Side-chain replacements in a minibinder against a DUF2007 domain-containing protein

The target was a DUF2007 domain-containing protein from Alphaproteobacteria.

Target sequence: MKEILCANNLGTLAFAQALLKDTDIPHEVFDQHTSMLEGSIMAIQRRLLVLDDGVEQALTILNEADIGGHEV

Starting binder sequence (74 residues): SPAALRAAIAYIIFLRLVSLITIIQDAHEAGDRRTLGEVRAETREILEIARPYEDDRQVLHAALVLRRAKARYQ

Backbone model:
Amino acid sequence: MKEILCANNLGTLAFAQALLKDTDIPHEVFDQHTSMLEGSIMAIQRRLLVLDDGVEQALTILNEADIGGHEV
Amino acid sequence: SPAALRAAIAYIIFLRLVSLITIIQDAHEAGDRRTLGEVRAETREILEIARPYEDDRQVLHAALVLRRAKARYQ
Repeated sequence: MKEILCANNLGTLAFAQALLKDTDIPHEVFDQHTSMLEGSIMAIQRRLLVLDDGVEQALTILNEADIGGHEV
Repeated sequence: SPAALRAAIAYIIFLRLVSLITIIQDAHEAGDRRTLGEVRAETREILEIARPYEDDRQVLHAALVLRRAKARYQ
């Protein structure tokens, strides 16, 4: 499985998951913890993973819905 | 500013649209017809509230998915 989205915005992740469900693309969501060495706040990011053969279709669907334009 | 307020409202609408999509999809997968029926009125209402905000791309796309979920499962 490959990661197609990593997000700390729960609305964006939830919508991405809803899109993949709507189009019958198998996917999994995993929590990812990021510890801040000088702080007490645990940053939780969620990773959206799809099967290797579904990556291009999933990215196409997310891009058409304007998800994933958060890169620098 | 008025533009910032409008964007914040659009984002709140977007979040509610997504929440209803998720509720409908999960209820369908579980065979939970009570939940499908219980959210029908709110689904109709949020789609009406969202219409003037569909110039926001997130609102537009979420509203389209919610309309599809409504048609398929409600």

All structures and binding changes described here were predicted by computation, and none was observed experimentally.

Round 1. Relative to the parent sequence, initially the starting binder, V18A with R72E was predicted to strongly disfavor complex formation. Binder V18, in helix 1, had rested against target A14 and F15, while binder R72, in helix 3, had formed a salt bridge and a backbone hydrogen bond with target D22. The variant could not be placed reliably on the target. Alanine may have left a hydrophobic gap, and glutamate may have repelled D22, but the two effects were not separable.

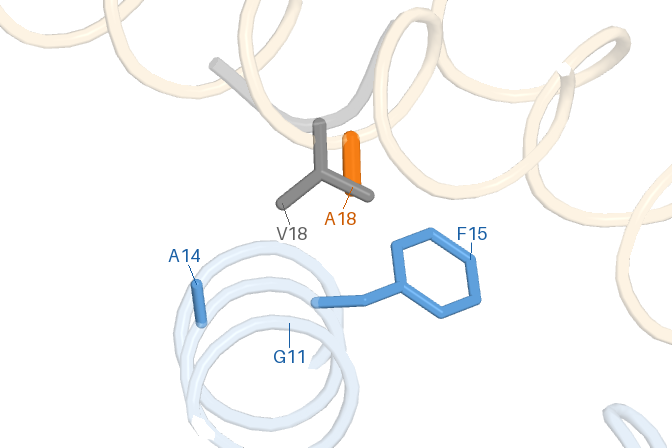
V18A beside target G11, A14 and F15, with the old side chain in gray, the new one in orange and target residues in blue. Dashes in these pictures mark polar contacts in a single prediction; the discussion ignores those that don't recur across predictions.

Round 2. With E29Q and R68H in place, the binder was expected to bind the target worse. Binder E29, in helix 1, had only grazed target K21, whereas binder R68, in helix 3, had formed a salt bridge with target D22. No dependable binding geometry emerged. Histidine is shorter than arginine and mostly uncharged, so loss of that bridge was a plausible cause, although E29Q may have contributed.

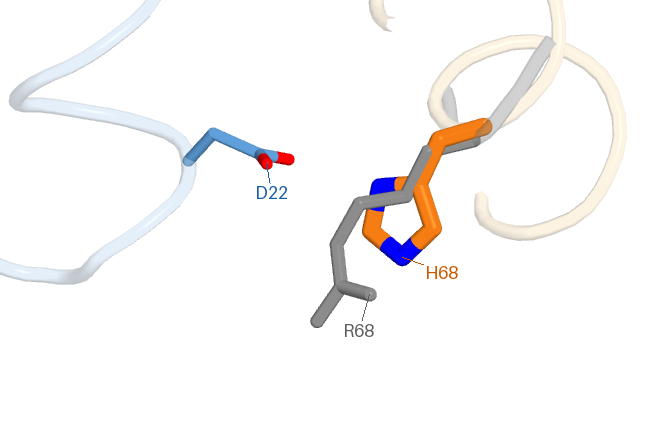
R68H and target D22.

Round 3. Bearing F14A and R57G, the binder was predicted to bind less strongly. The ring of binder F14, in helix 1, had lain against target G11 and F15, and binder R57, in helix 3, had paired with target D66. The modelled arrangement became uncertain. The replacements removed nonpolar surface and a charge together, and glycine tends to destabilize helices, so several explanations remained open.

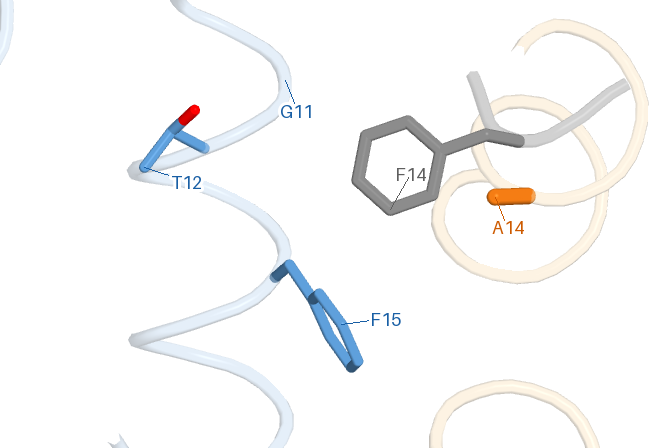
F14A with target G11, T12 and F15.

Round 4. The model suggested that A62V hindered recognition of the target. Binder A62, in helix 3, had sat against target F15, and with valine there the complex was no longer well defined. The position probably offered too little room for a branched side chain, even a hydrophobic one.

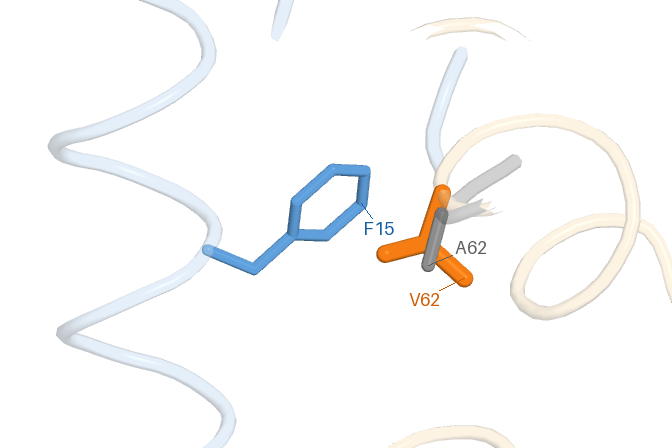
A62V next to target F15.

Round 5. Compared with the parent sequence, Y11Q with Q25R appeared in the model to disfavor complex formation markedly. In binder helix 1, Y11 had hydrogen-bonded to target N9, while Q25 had lain against target A18 and K21 and hydrogen-bonded to the A18 backbone. The variant found no reliable placement. Arginine may have fitted poorly beside the positively charged K21, but this pair alone could not establish that.

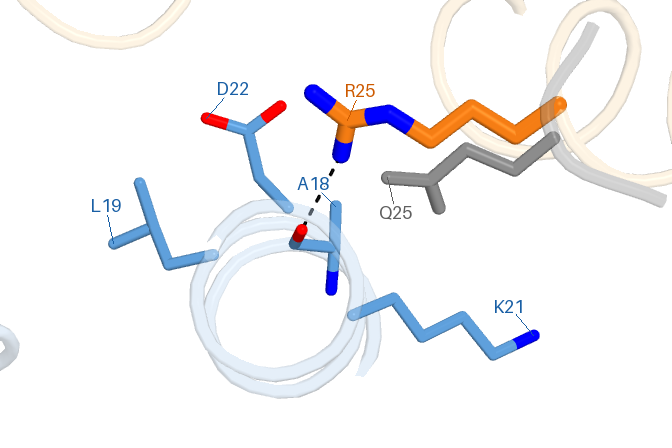
Q25R with target A18, L19, K21 and D22.

Round 6. With D26I and R57E in place, the predicted binding was much worse. Binder D26, in helix 1, had formed a salt bridge with target K21, and binder R57 another with target D66. The model could not settle on a bound arrangement. Isoleucine cannot pair with lysine, and glutamate would face a like charge at D66, so the loss was probably electrostatic at one or both sites.

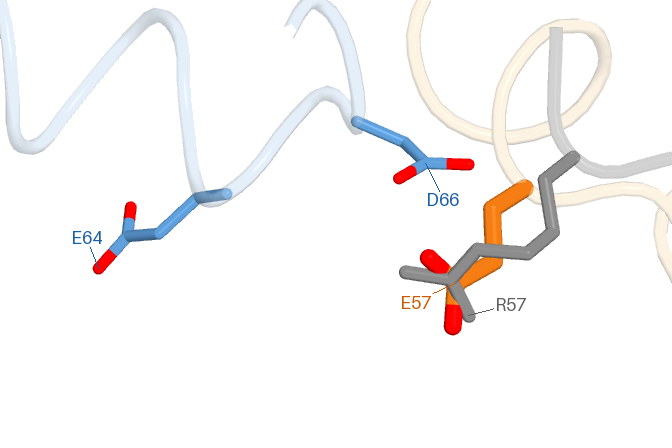
R57E near target E64 and D66.

Round 7. Carrying Y11V and H61R, the binder was computed to bind more strongly, and this variant became the parent sequence. Binder V11 had no persistent contact with the target, giving up the tyrosine's hydrogen bond to N9. In helix 3, binder R61 retained the histidine's contacts with target F15 and A65 and its hydrogen bond to the E64 backbone, though not that to the A65 backbone. Binder R72 gained a salt bridge with target D24, while binder F14 lost contact with target G11, and binder I21 and V65 with target F15. Added positive charge near acidic target residues may have helped, but the mixed contact changes did not clearly explain the gain or assign it to either replacement.

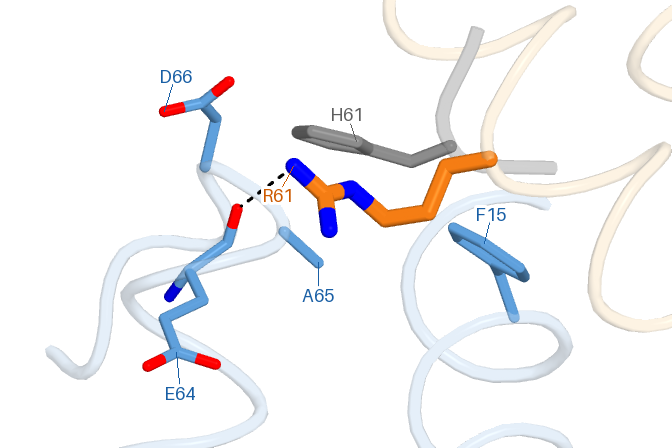
H61R with target F15, E64, A65 and D66.

Round 8. The model indicated that E29K with A62E severely hindered recognition. In the new parent sequence, binder E29 had formed a salt bridge with target K21, and binder A62 had still adjoined target F15. The variant's position on the target was unresolved. Lysine could have repelled K21, and glutamate could have forced a charge against the aromatic ring, at a site where valine had already seemed too large.

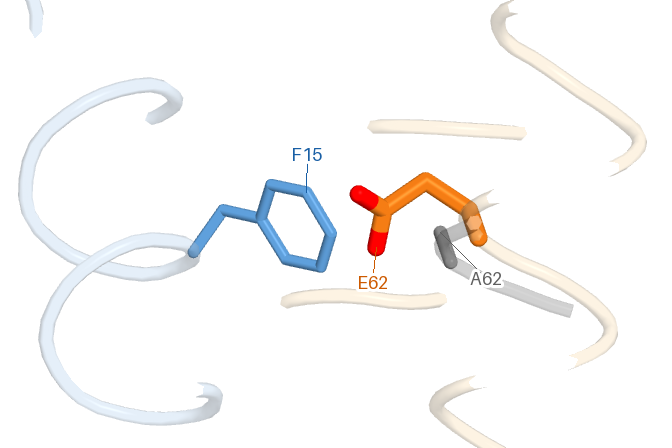
A62E beside target F15, with the variant superimposed on the parent's pose.

Round 9. Relative to the parent sequence, D26N with R61H was predicted to disfavor complex formation. Binder N26 kept a hydrogen bond to target K21 in place of the salt bridge. Binder H61 still touched target F15 and A65 but lacked the hydrogen bond to the E64 backbone. Binder I21 and V65 regained contact with F15, and the bridge from binder R72 to target D24 disappeared. The polar losses apparently outweighed the recovered packing, although neither replacement was tested alone.

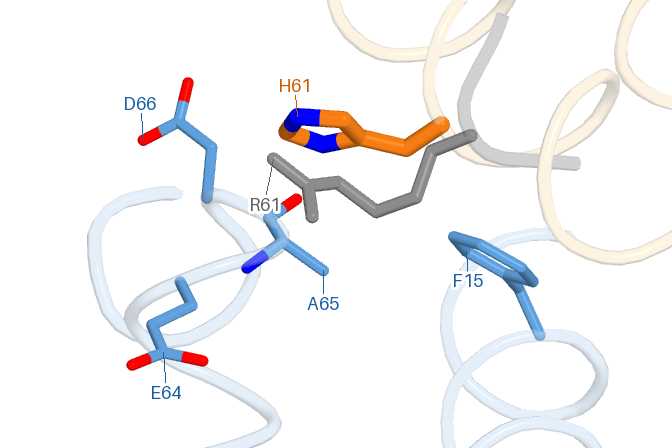
R61H with target F15, E64, A65 and D66.

Round 10. With R44D in place, the binder was expected to bind about as well as before. Position 44, in binder helix 2, made no lasting contact with the target as either residue, which presumably explained its tolerance of a charge reversal. The parent sequence was retained.

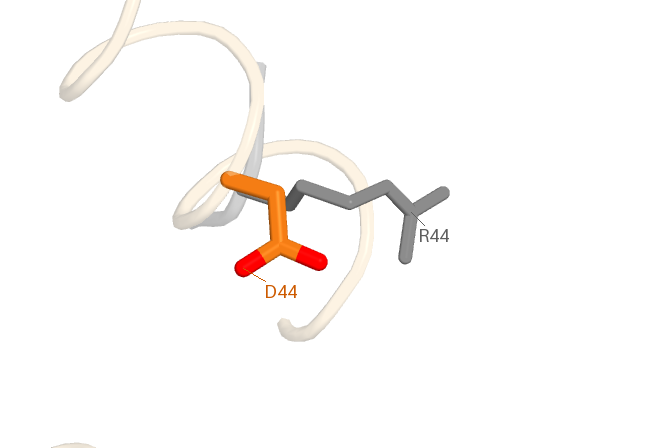
R44D, with no target residue close enough to be drawn.

Round 11. Bearing F14V and Q25L, the binder was predicted to bind far less strongly, and no trustworthy complex was obtained. Binder F14 had contacted target F15, and the shorter valine may have covered it poorly. Leucine at binder position 25 could offer nonpolar surface to target A18 and K21, but could not reproduce the glutamine's hydrogen bond to the A18 backbone. Either change could have been responsible.

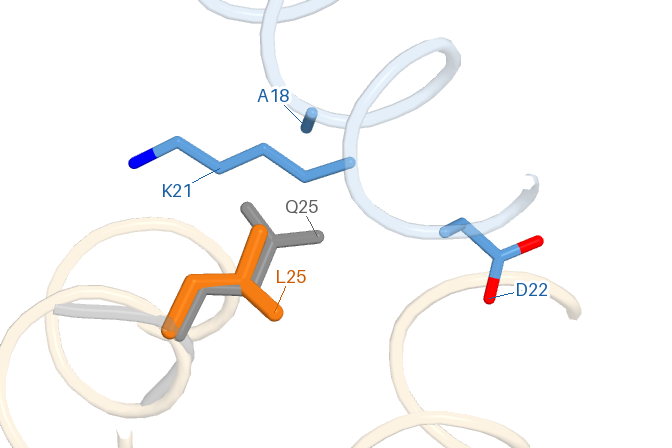
Q25L with target A18, K21 and D22, with the variant overlaid on the parent's pose.

Round 12. The model suggested that R61E impaired recognition. Binder E61 stayed against target F15 and A65, but the hydrogen bond to the E64 backbone was lost, as was the bridge between binder R72 and target D24. A carboxylate probably suited this site poorly, being beside both a nonpolar patch and the acidic E64.

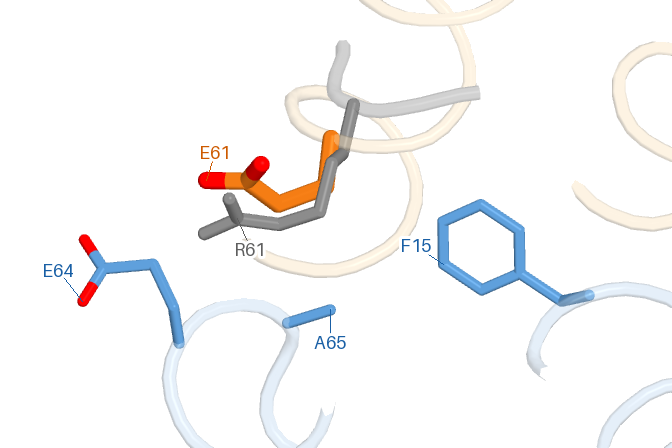
R61E with target F15, E64 and A65.

Round 13. Against the parent sequence, R61I was predicted to strongly favor complex formation, and it was carried forward. Binder I61 nestled against target F15 and A65, and nearby binder Q58 gained a contact with F15. The hydrogen bond from position 61 to the E64 backbone vanished, along with the salt bridges from binder R57 to target D66 and from binder R72 to target D24, and the contact of binder A62 with F15. Since glutamate had touched the same residues and fared worse than arginine, the character of the side chain seemed decisive. Isoleucine presumably covered the nonpolar patch without the cost of burying a polar group.

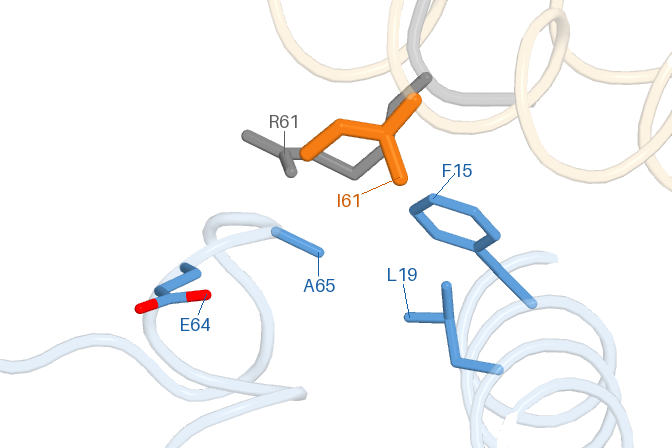
R61I with target F15, L19, E64 and A65.

Round 14. With R68N in place, the binder was expected to bind worse. Binder R68 had both lain against target D22 and formed a salt bridge with it, whereas N68 made only a hydrogen bond. In agreement with round 2, this suggested that D22 was better served by a long, positively charged partner.

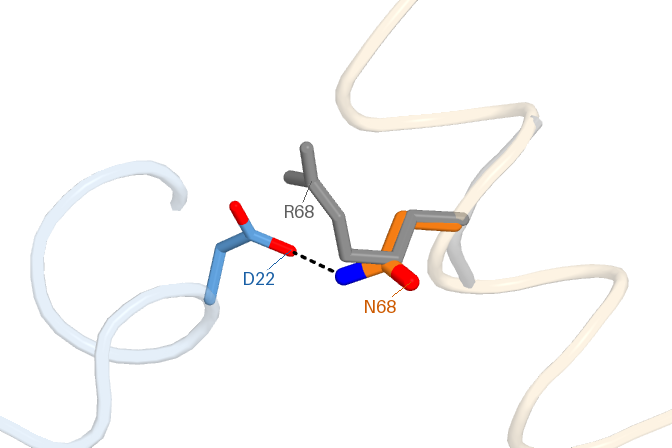
R68N and target D22.

Round 15. Carrying Q25V, the binder was computed to bind much less strongly, and its placement became unreliable. Valine has neither the amide with which binder Q25 had bonded to the target A18 backbone nor its reach alongside K21. This single replacement showed that a change at position 25 could by itself undo the modelled interface.

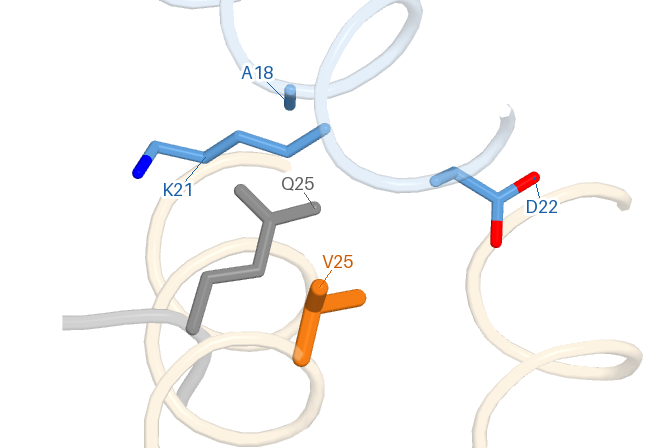
Q25V with target A18, K21 and D22.

Round 16. The model suggested that F14L with R57K left recognition essentially unaffected, and the parent sequence was kept. Binder L14 preserved the contact with target F15. Binder K57 retained the hydrogen bond that R57 now made to the target E64 backbone and restored a salt bridge with D66, while binder A62 touched F15 again. These conservative changes seemed to preserve both roles, although the added contacts brought no net benefit.

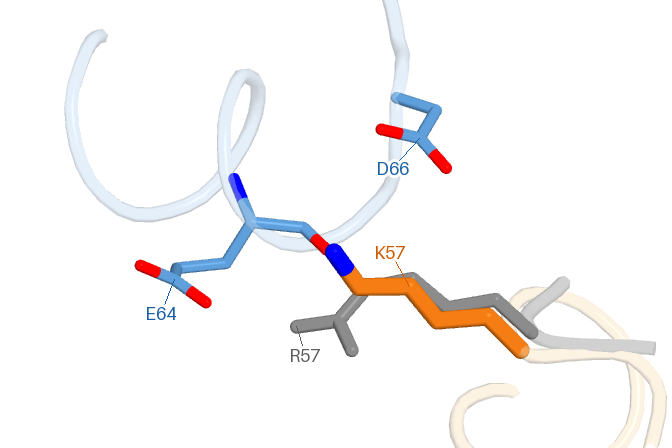
R57K near target E64 and D66.

Round 17. Relative to the parent sequence, Q25R alone was predicted to strongly disfavor complex formation, leaving no well-defined complex. Arginine can donate hydrogen bonds, but is longer than glutamine and would bring positive charge beside target K21. Together with the valine and leucine variants, this implied that binder position 25 needed a neutral polar group at the right distance from the target A18 backbone.

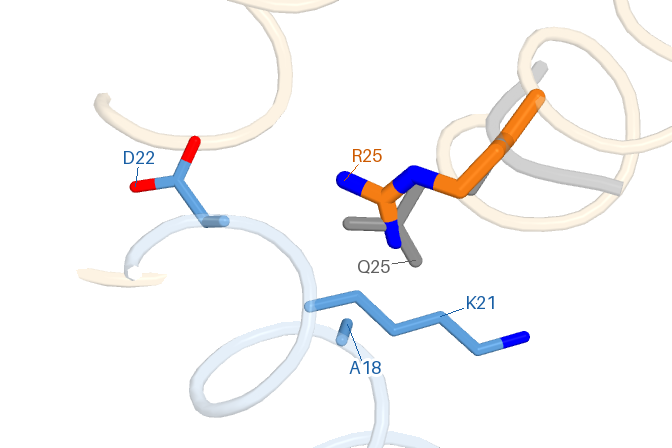
Q25R with target A18, K21 and D22.

Round 18. With V18I in place, the predicted binding was about the same, and the replacement was not adopted. Binder I18 met target A14 and F15 just as valine had. The site apparently accommodated an extra methylene group without benefiting from it.

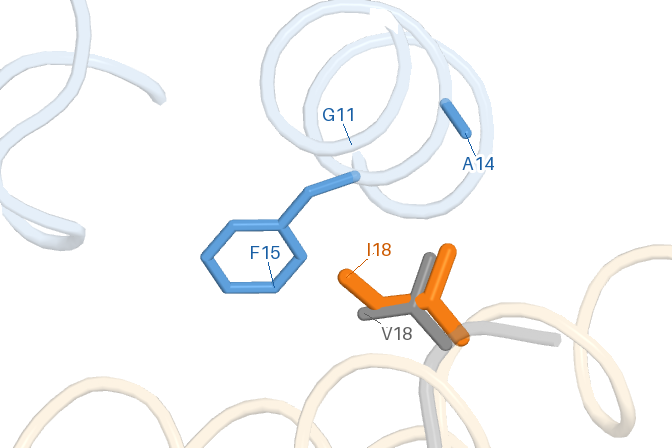
V18I with target G11, A14 and F15.

Round 19. Bearing V65Q, the binder was predicted to bind far less strongly and could not be positioned with certainty. Binder V65, in helix 3, had rested against target D22 in the parent sequence and against F15 in some earlier designs. A longer, polar side chain may have disturbed close packing there, although the contacts alone did not explain the size of the loss.

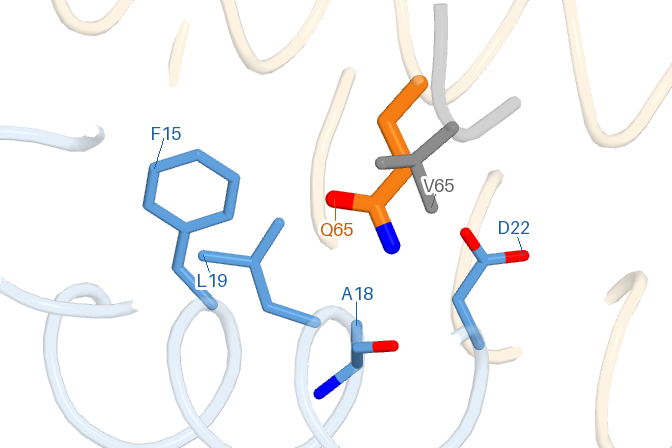
V65Q with target F15, A18, L19 and D22.

The best design was that of round 13, which differed from the start by Y11V and H61I. It had a confidently modelled interface and was predicted to bind far better than the starting binder.

Final binder sequence: SPAALRAAIAVIIFLRLVSLITIIQDAHEAGDRRTLGEVRAETREILEIARPYEDDRQVLIAALVLRRAKARYQ

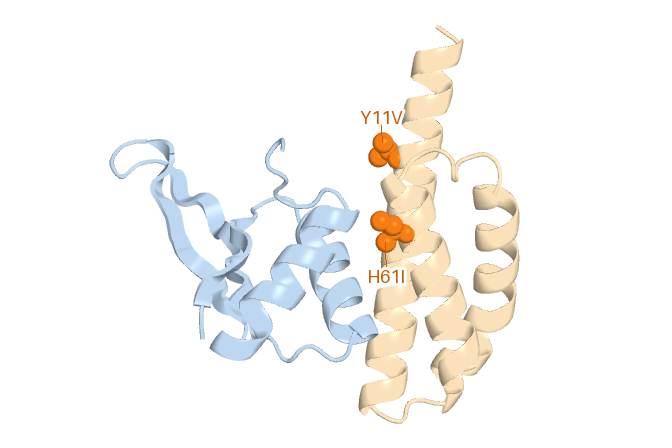
The final complex, with the target in pale blue, the binder in pale orange and the side chains that differ from the start as orange spheres.

Overall, the predictions favored a binder whose helices 1 and 3 covered target F15, A14 and A65 with nonpolar side chains. Isoleucine at binder position 61 gave the clearest gain, supported by phenylalanine or leucine at 14, valine or isoleucine at 18, a small alanine at 62 and valine at 65. Glutamine at 25, bonded to the target A18 backbone, was preferred to every alternative tried. Around this core, the predictions favored complementary charges, with arginine at 68 for target D22 and, on the less direct evidence of paired replacements, arginine at 72 for D22, acidic residues at 26 and 29 for K21, and arginine or lysine at 57 near E64 and D66. They argued against replacing Q25, enlarging A62, placing glutamate at 61 or glutamine at 65, and neutralizing or reversing the charges facing target K21 and D22.